Side-chain substitutions in a minibinder against a Lentilactobacillus reductase

The target is a reductase from Lentilactobacillus, or possibly one domain of it: MLYQYRKDYEKITMGLFSLVSELQNMDLVAQEMSWYAAKDDRLIYLWRDPSNNWSGLVGIELQGNQLLVHQLVLTPQSVSQGNYNRIFDDLQDLYPKYQIVVGFENRAAWEKWENAINHA

The starting minibinder is: MTIKEYEEEVKEKVKSLNKEEIKKLYIEFLEKYGKIYKYLKKNSNSKKTVFDVLLIIQIRRFLEFMIIAPN

The predicted pose of the binder on its target:
């Protein structure tokens, strides 16, 4: 389940961002979070798994009819295609008129999800 | 040229490129700025260096989306 970032989530959010290989120090994490705060079409979501753990983070940008996924992060204990599928389902439910677009790093997970929903 | 100036040039250039040309530009970008990124990230102790690392990340994301997006 997706929860829009608020300041009281700052510590958890910074922790999840630090799992991103490109953001390996807290100065980079802080600047990335400032990038999201600079425009209303840039959004950070925290993700709770079915057991109500803060297990993921999704950073997005809304652009035209596309939802650009800039970060898709799961904790190492929660990494699974099932949880990626849950996140994509939650994103699509939240933004039903947008087309989800991911970067190369997340392309395999997105393709598996898209194939699954088209064969259901 | 600065990384910011390169970002502006790339955003303008892709308006006239097809997907294969954008993929070529992306590979050129990775060869040039991938090594610079790793160096700057390892030595990121200043506000300017942090800003430059983030610009490289943003350019990479932009080019990837231009390759992947349906339009």
């Amino acid at each position: 389940m997706l929860y829009q970032y608020r300041k009281d989530y700052e510590k958890i959010t910074m922790g999840l961002f630090s799992l991103v290989s490109e953001l390996q120090n807290m100065d980079l994490v802080a600047q990335e979070m400032s990038w999201y705060a600079a425009k209303d079409d840039r959004l950070i979501y925290l993700w709770r798994d079915p057991s109500n753990n803060w297990s993921g983070l999704v950073g997005i940008e809304l652009q035209g009819n596309q939802l650009l996924v800039h970060q898709l992060v799961l904790t190492p204990q929660s990494v699974s295609q099932g949880n990626y599928n849950r996140i994509f389902d939650d994103l699509q439910d939240l933004y039903p008129k947008y087309q989800i677009v991911v970067g190369f790093e997340n392309r395999a997970a997105w393709e598996k999800w898209e194939n699954a929903i088209n064969h259901a | 040229m600065t990384i910011k100036e390169y970002e502006e040039e790339v955003k303008e250039k892709v308006k006239s490129l097809n997907k294969e040309e954008i993929k070529k530009l992306y590979i050129e970008f990775l060869e040039k700025y991938g090594k610079i990124y790793k160096y700057l990230k390892k030595n990121s102790n200043s506000k300017k260096t942090v800003f430059d690392v983030l610009l490289i990340i943003q350019i990479r994301r932009f080019l990837e989306f231009m390759i992947i997006a349906p339009n």

All structures and binding effects here are computed predictions, not experimental measurements.

The first variant puts Arg61→Leu into the third helix of the starting design, our initial baseline. The arginine forms a salt bridge with target Glu32 and rests against His70. With leucine, the predicted complex seems far more loosely bound. No reliable pose emerges, but a plausible reason is that leucine offers these polar neighbors neither charge nor hydrogen bonds.

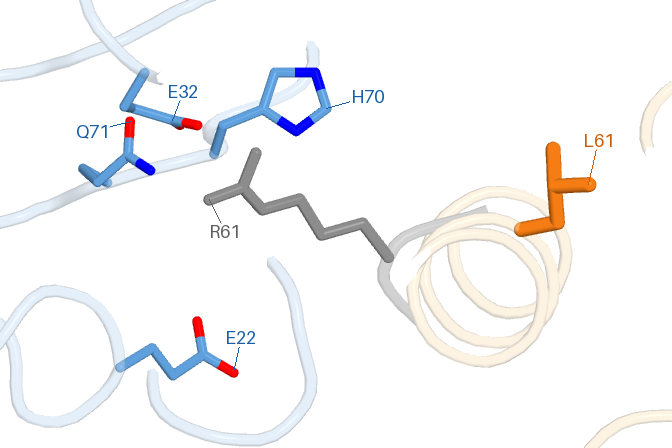
Arg61→Leu laid onto the baseline pose near target Glu32 and His70, with the old side chain gray, the new one orange and target residues blue. These views use one predicted model apiece and draw its polar contacts as dashes; the text counts only contacts that most of the models share.

Arg61→Tyr replaces the same salt-bridging arginine with an aromatic ring. In this variant, the modelled bond with the target is far weaker than in the baseline. The pose is again uncertain, and a hydroxyl on a rigid ring appears to be no substitute for a flexible, positive side chain.

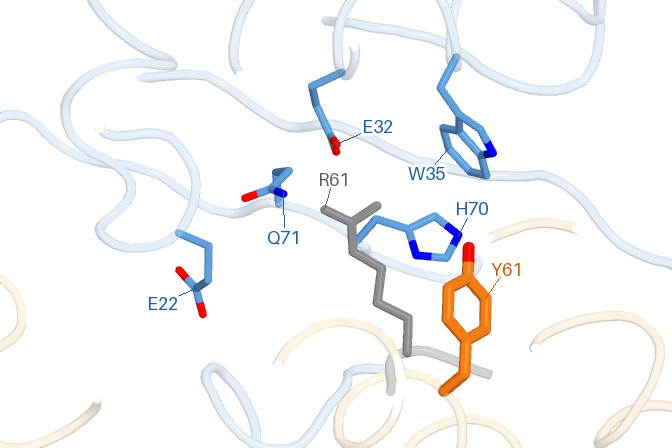
Arg61→Tyr beside target Glu32, Trp35 and His70.

Near the end of that helix, Ile67→Val trims a side chain that touches target Phe104. Predicted affinity turns out about the same, so the baseline keeps isoleucine. Valine still reaches Phe104, which suggests the extra carbon matters little, although some contacts shift elsewhere.

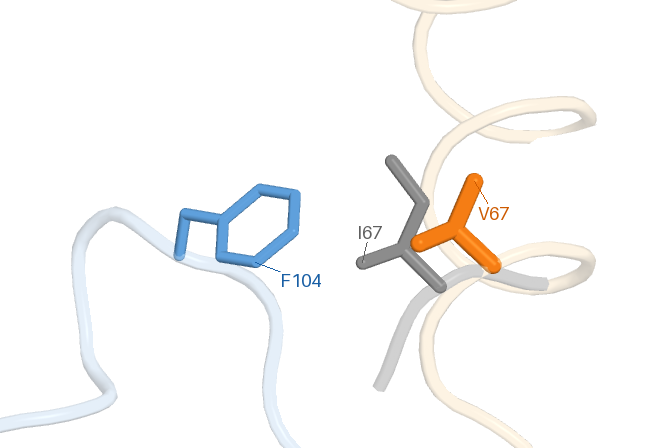
Ile67→Val next to target Phe104.

Arg61→Lys changes the positive group facing target Glu32 and His70. The modelled complex seems far more tightly bound, and this variant becomes the baseline. Lysine gives up the salt bridge and hydrogen bonds to the backbone of His70, while binder Gln58, Phe65 and Ile68 gain contacts with target Trp35, Val69 and Val101, respectively. Its slimmer charged tip may let the whole helix settle more snugly.

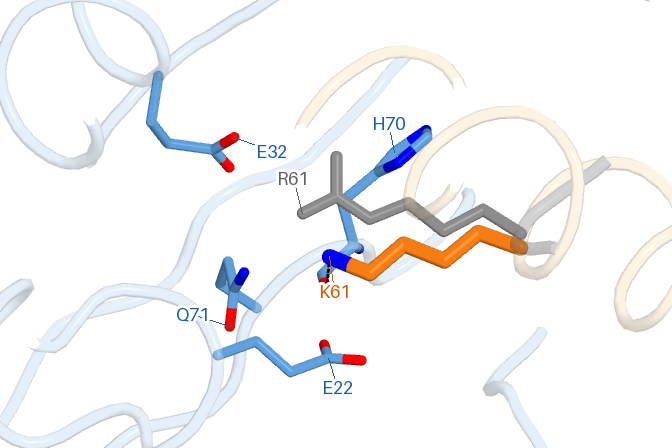
Arg61→Lys with target Glu32, His70 and Gln71.

In the binder's second helix, Tyr37→Thr shrinks a residue that only grazes target Glu22. Binding is predicted to be far weaker than in the baseline. Threonine makes no consistent target contact, but so small a loss does not explain the result. Its branched side chain may suit the helix poorly.

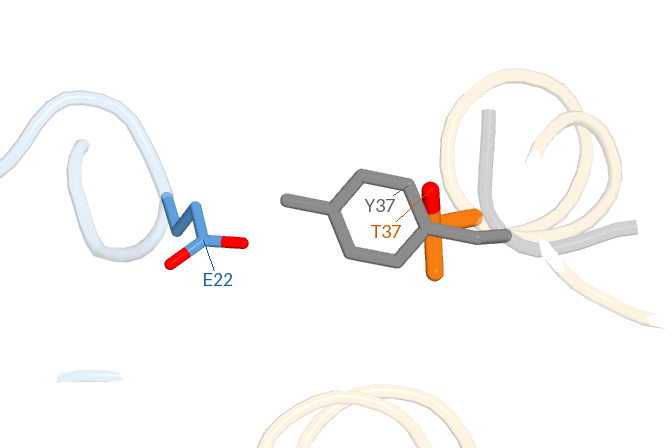
Tyr37→Thr near target Glu22.

Ala69→Tyr enlarges a residue in the binder's tail loop that lightly brushes target Gln66 and Val101. Computed affinity turns out far lower. Tyrosine lies against Val101 and hydrogen bonds to the backbone of Val102, but binder Glu64 loses its hydrogen bond to target Phe104, and binder Phe65 and Ile68 lose some packing. Making room for the ring probably disturbs these neighbors.

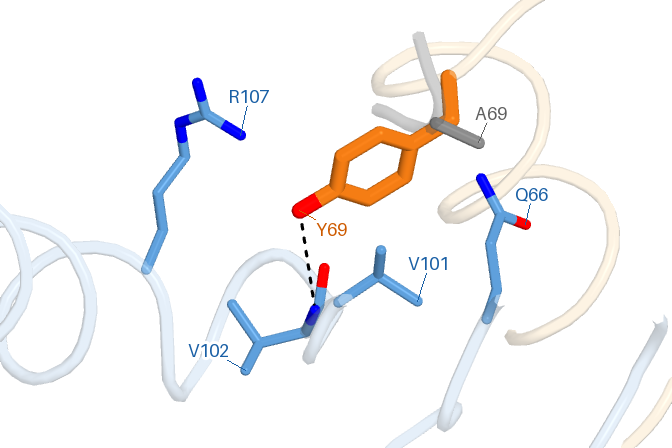
Ala69→Tyr among target Gln66, Val101 and Val102.

Lys41→Ile, in the second helix, replaces a lysine that hydrogen bonds to the backbone of target Ser21 and touches Glu22. With isoleucine, the predicted complex seems much looser. The new residue meets target Gln24, and nearby binder Tyr37 leans more firmly on target Glu22. Such packing apparently cannot repay the lost hydrogen bond and the positive charge beside an acidic residue.

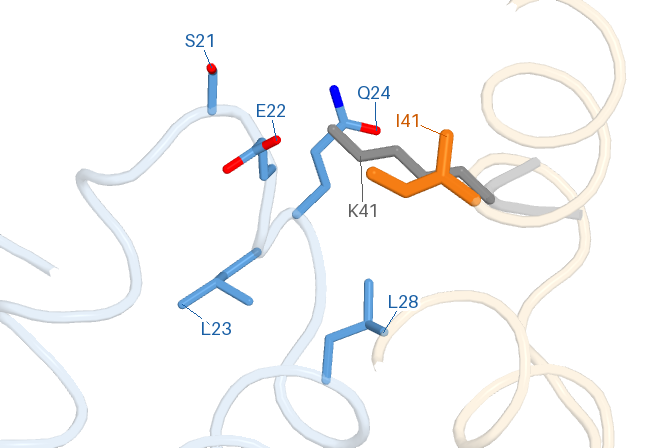
Lys41→Ile beside target Ser21, Glu22 and Gln24.

Ile57→His alters a third-helix residue that sits against target Glu22. The computed bond with the target is far weaker than in the baseline. Histidine touches the same glutamate, so the contacts leave the drop unexplained. Its flat, polar ring may fill the space less well.

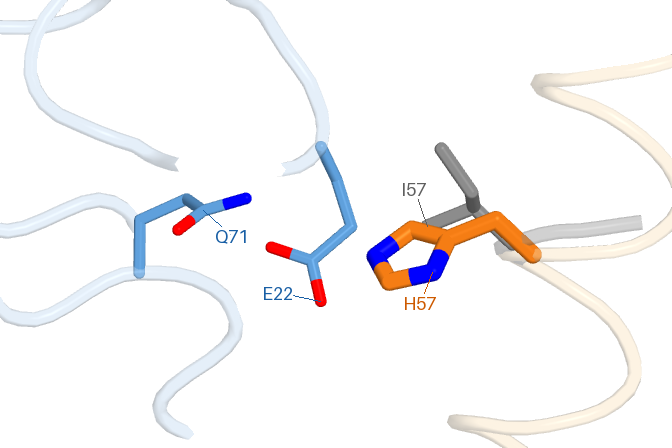
Ile57→His with target Glu22 and Gln71.

Ala69→Phe places a ring without a hydroxyl where the tail alanine skims target Gln66 and Val101. Predicted affinity turns out lower. Phenylalanine reaches target Val101, Val102 and Trp110, and binder Ile68 trades target Val101 for Arg107, while binder Pro70 leaves target Gln99. As with tyrosine, bulk here seems to win contacts at its neighbors' expense.

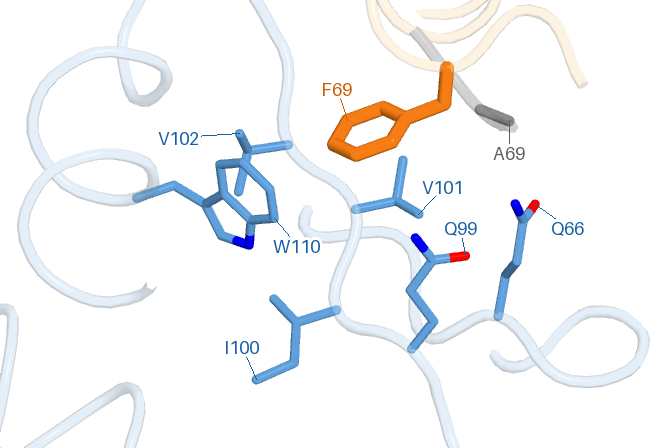
Ala69→Phe among target Gln99, Val101, Val102 and Trp110.

Lys41→Met swaps the lysine at target Ser21 and Glu22 for a neutral chain of similar shape. The modelled complex seems more loosely bound. Methionine contacts target Leu28 instead. Branched and unbranched hydrophobic replacements both fall short, which points to the value of lysine's charged amino group.

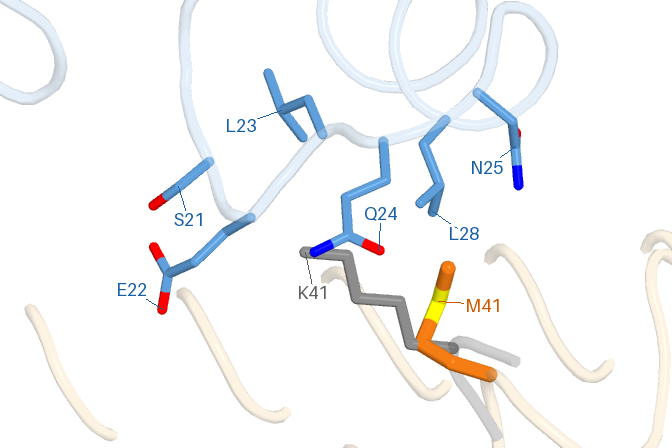
Lys41→Met near target Ser21, Glu22 and Leu28.

Tyr26→Val, in the second helix, replaces a ring that leans on target Phe104. In this variant, binding is expected to be far weaker than in the baseline. The binder cannot be placed with confidence, so its new contacts are unknown. Valine is probably too short to stand in for the contact between aromatic rings.

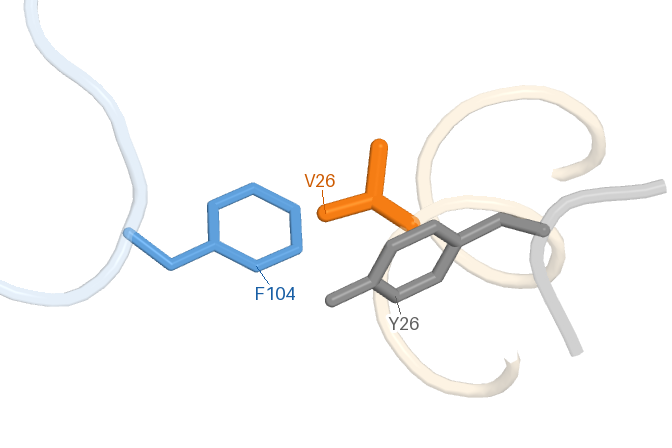
Tyr26→Val laid onto the baseline pose beside target Phe104.

Phe65→Tyr adds a hydroxyl to a third-helix ring nestled among target Leu68, Val69, His70 and Val102. Computed affinity turns out far lower. There is no dependable pose to inspect, but this largely nonpolar site may have neither room nor a hydrogen-bonding partner for the hydroxyl, which would have to shed water to enter.

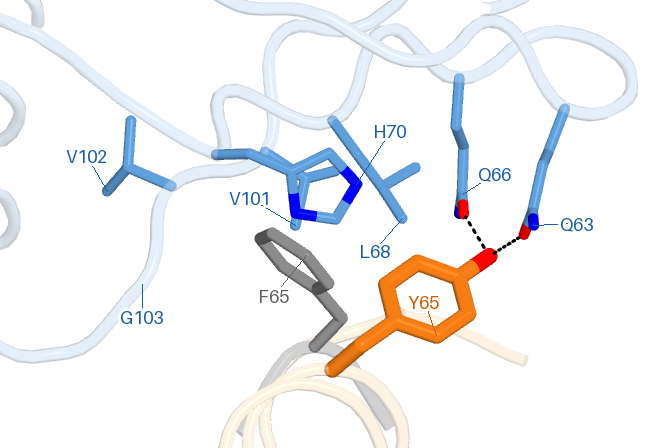
Phe65→Tyr among target Leu68, His70 and Val102.

Early in the third helix, Val50→Met lengthens a residue touching target Asp27, Leu28 and Gln31. With methionine, the predicted complex seems less tightly bound. The side chain keeps Asp27 and Leu28 but loses Gln31, suggesting that compact valine fits this face of the target helix better.

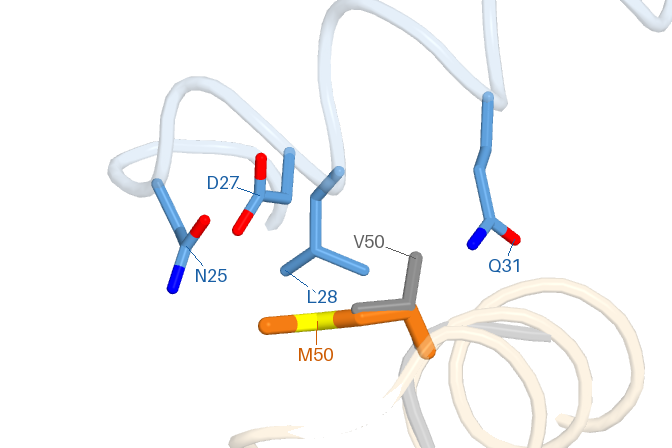
Val50→Met against target Asp27, Leu28 and Gln31.

Gln58→Arg puts a positive charge in the middle of the third helix, where glutamine rests on target Trp35. The modelled bond with the target is stronger, and the substitution joins Lys61 in the baseline. Arginine keeps the tryptophan contact and forms a salt bridge with target Glu32, while binder Ile68 picks up target Arg107. The gain likely comes from giving Glu32 a charged partner again, this time without putting arginine at binder position 61.

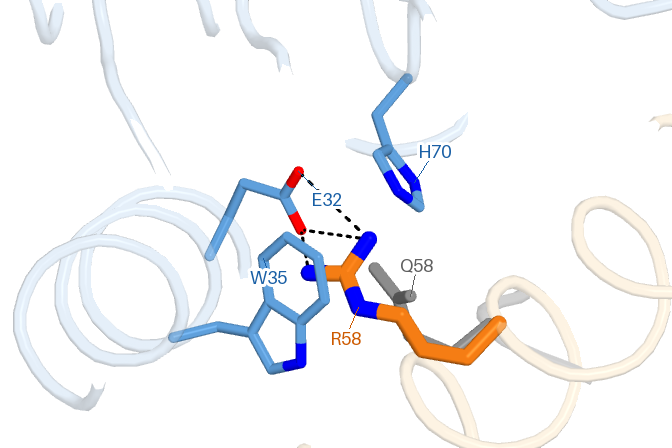
Gln58→Arg with target Glu32 and Trp35.

In the loop between the second and third helices, Ser44→Leu replaces a serine that hydrogen bonds to target Asn25. Predicted affinity turns out higher, so leucine is carried forward too. It packs against Asn25 and Leu28, and binder Lys41 now hydrogen bonds to the backbone of target Glu22. Covering more of the nonpolar Leu28 is plausibly worth more than a serine hydrogen bond that water could also supply.

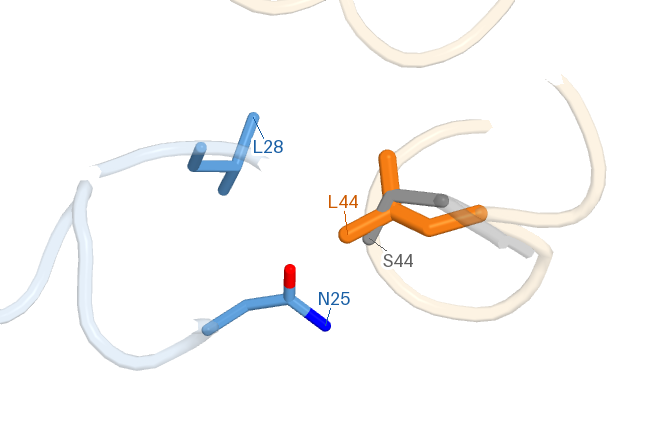
Ser44→Leu beside target Asn25 and Leu28.

Glu64→Phe exchanges a third-helix glutamate that both touches target Phe104 and hydrogen bonds to its backbone. The computed complex seems more loosely bound. The ring contacts target Gly103, Phe104 and Arg107, but the hydrogen bond is gone and, among other shifts, binder Tyr26 loses its hold on Phe104. Those losses probably outweigh the added packing.

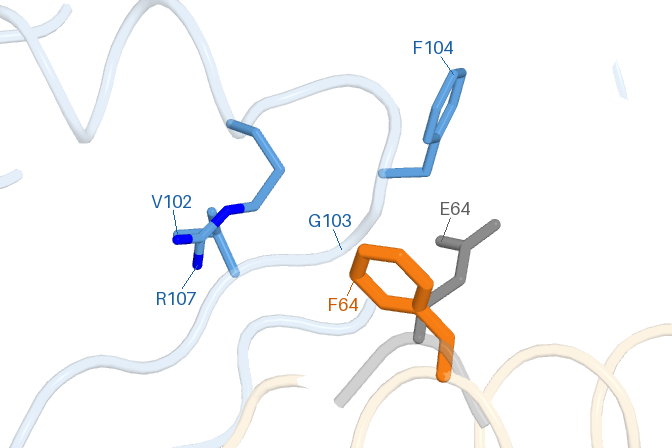
Glu64→Phe near target Gly103, Phe104 and Arg107.

Ile68→Leu moves a branch in the residue that ends the third helix, against target Val101, Gly103, Phe104 and Arg107. Predicted binding is about as strong as in the baseline, which stays unchanged. Leucine loses Val101 but keeps the rest, so this spot appears to tolerate a modest change in hydrophobic shape.

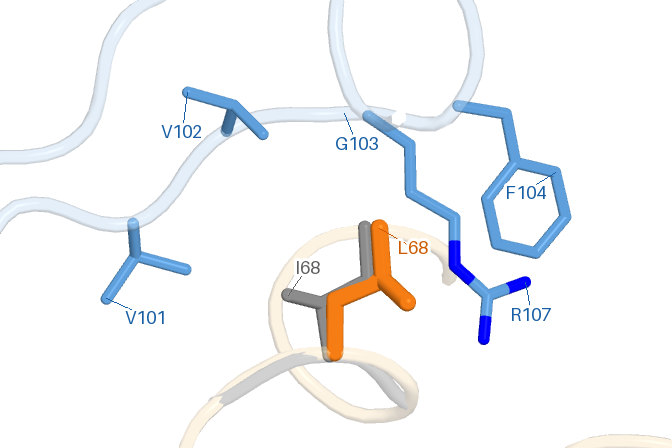
Ile68→Leu among target Val101, Gly103, Phe104 and Arg107.

Leu54→Arg brings a charge to a third-helix position lying against target Leu28 and Gln31. Modelled affinity turns out far lower. Arginine touches and hydrogen bonds to Gln31 but leaves Leu28, and binder Lys41, Phe65 and Ile68 also lose contacts. A long, charged side chain likely disrupts the nonpolar cluster around target Leu28.

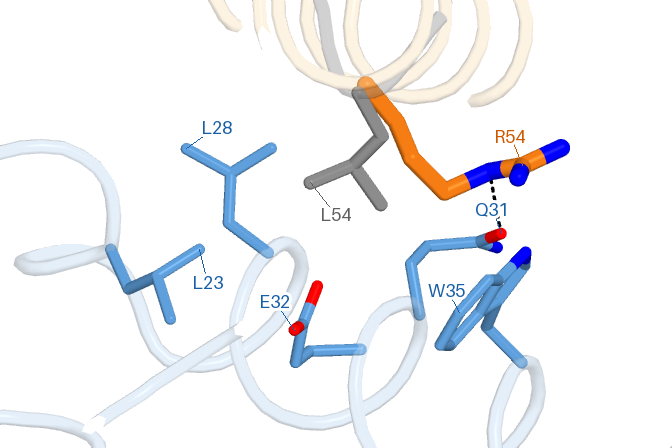
Leu54→Arg beside target Leu28, Gln31 and Glu32.

The best design of the series combines Arg61→Lys, Gln58→Arg and Ser44→Leu. Its interface is modelled with confidence, and it is predicted to bind far better than the start. Its sequence is: MTIKEYEEEVKEKVKSLNKEEIKKLYIEFLEKYGKIYKYLKKNLNSKKTVFDVLLIIRIRKFLEFMIIAPN

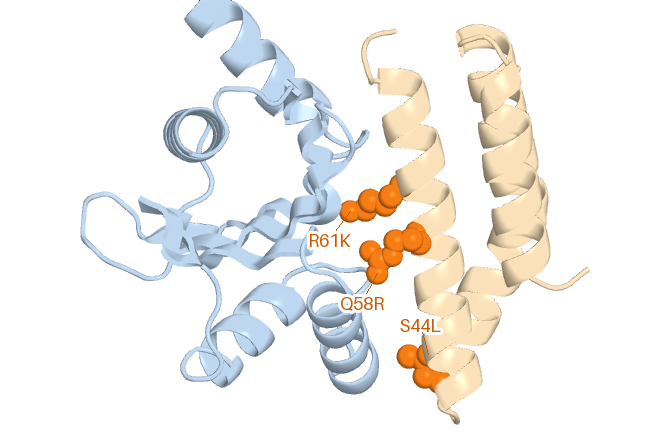
The whole final complex, with the target pale blue, the binder pale orange and the substituted Leu44, Arg58 and Lys61 side chains as orange spheres.

The predictions favor a binder that covers two largely nonpolar areas of this target. Around target Leu28, they favor aliphatic side chains: binder Leu44, Val50, Val53 and Leu54. On the target's strands and the loop bearing Phe104, they favor a plain phenyl ring at binder position 65, an aromatic Tyr26, and Glu64 for its hydrogen bond to the target backbone. Binder positions 67 and 68 are more forgiving, accepting valine and leucine, respectively, in place of isoleucine.

For the target's acidic residues and nearby backbone, the predictions favor carefully placed positive charges. Binder Arg58 pairs with target Glu32 and binder Arg60, never varied here, with target Glu22, while lysines at binder positions 41 and 61 donate hydrogen bonds to the backbone. Charge alone appears insufficient, since lysine fares far better than arginine at 61.

In the binder, the predictions argue against hydrophobic replacements for those lysines, added polarity at 54, 57 or 65, methionine at 50, and aromatic rings at 64 or 69. They also favor keeping Tyr26 and Tyr37 over small branched residues, even though Tyr37 hardly reaches the target.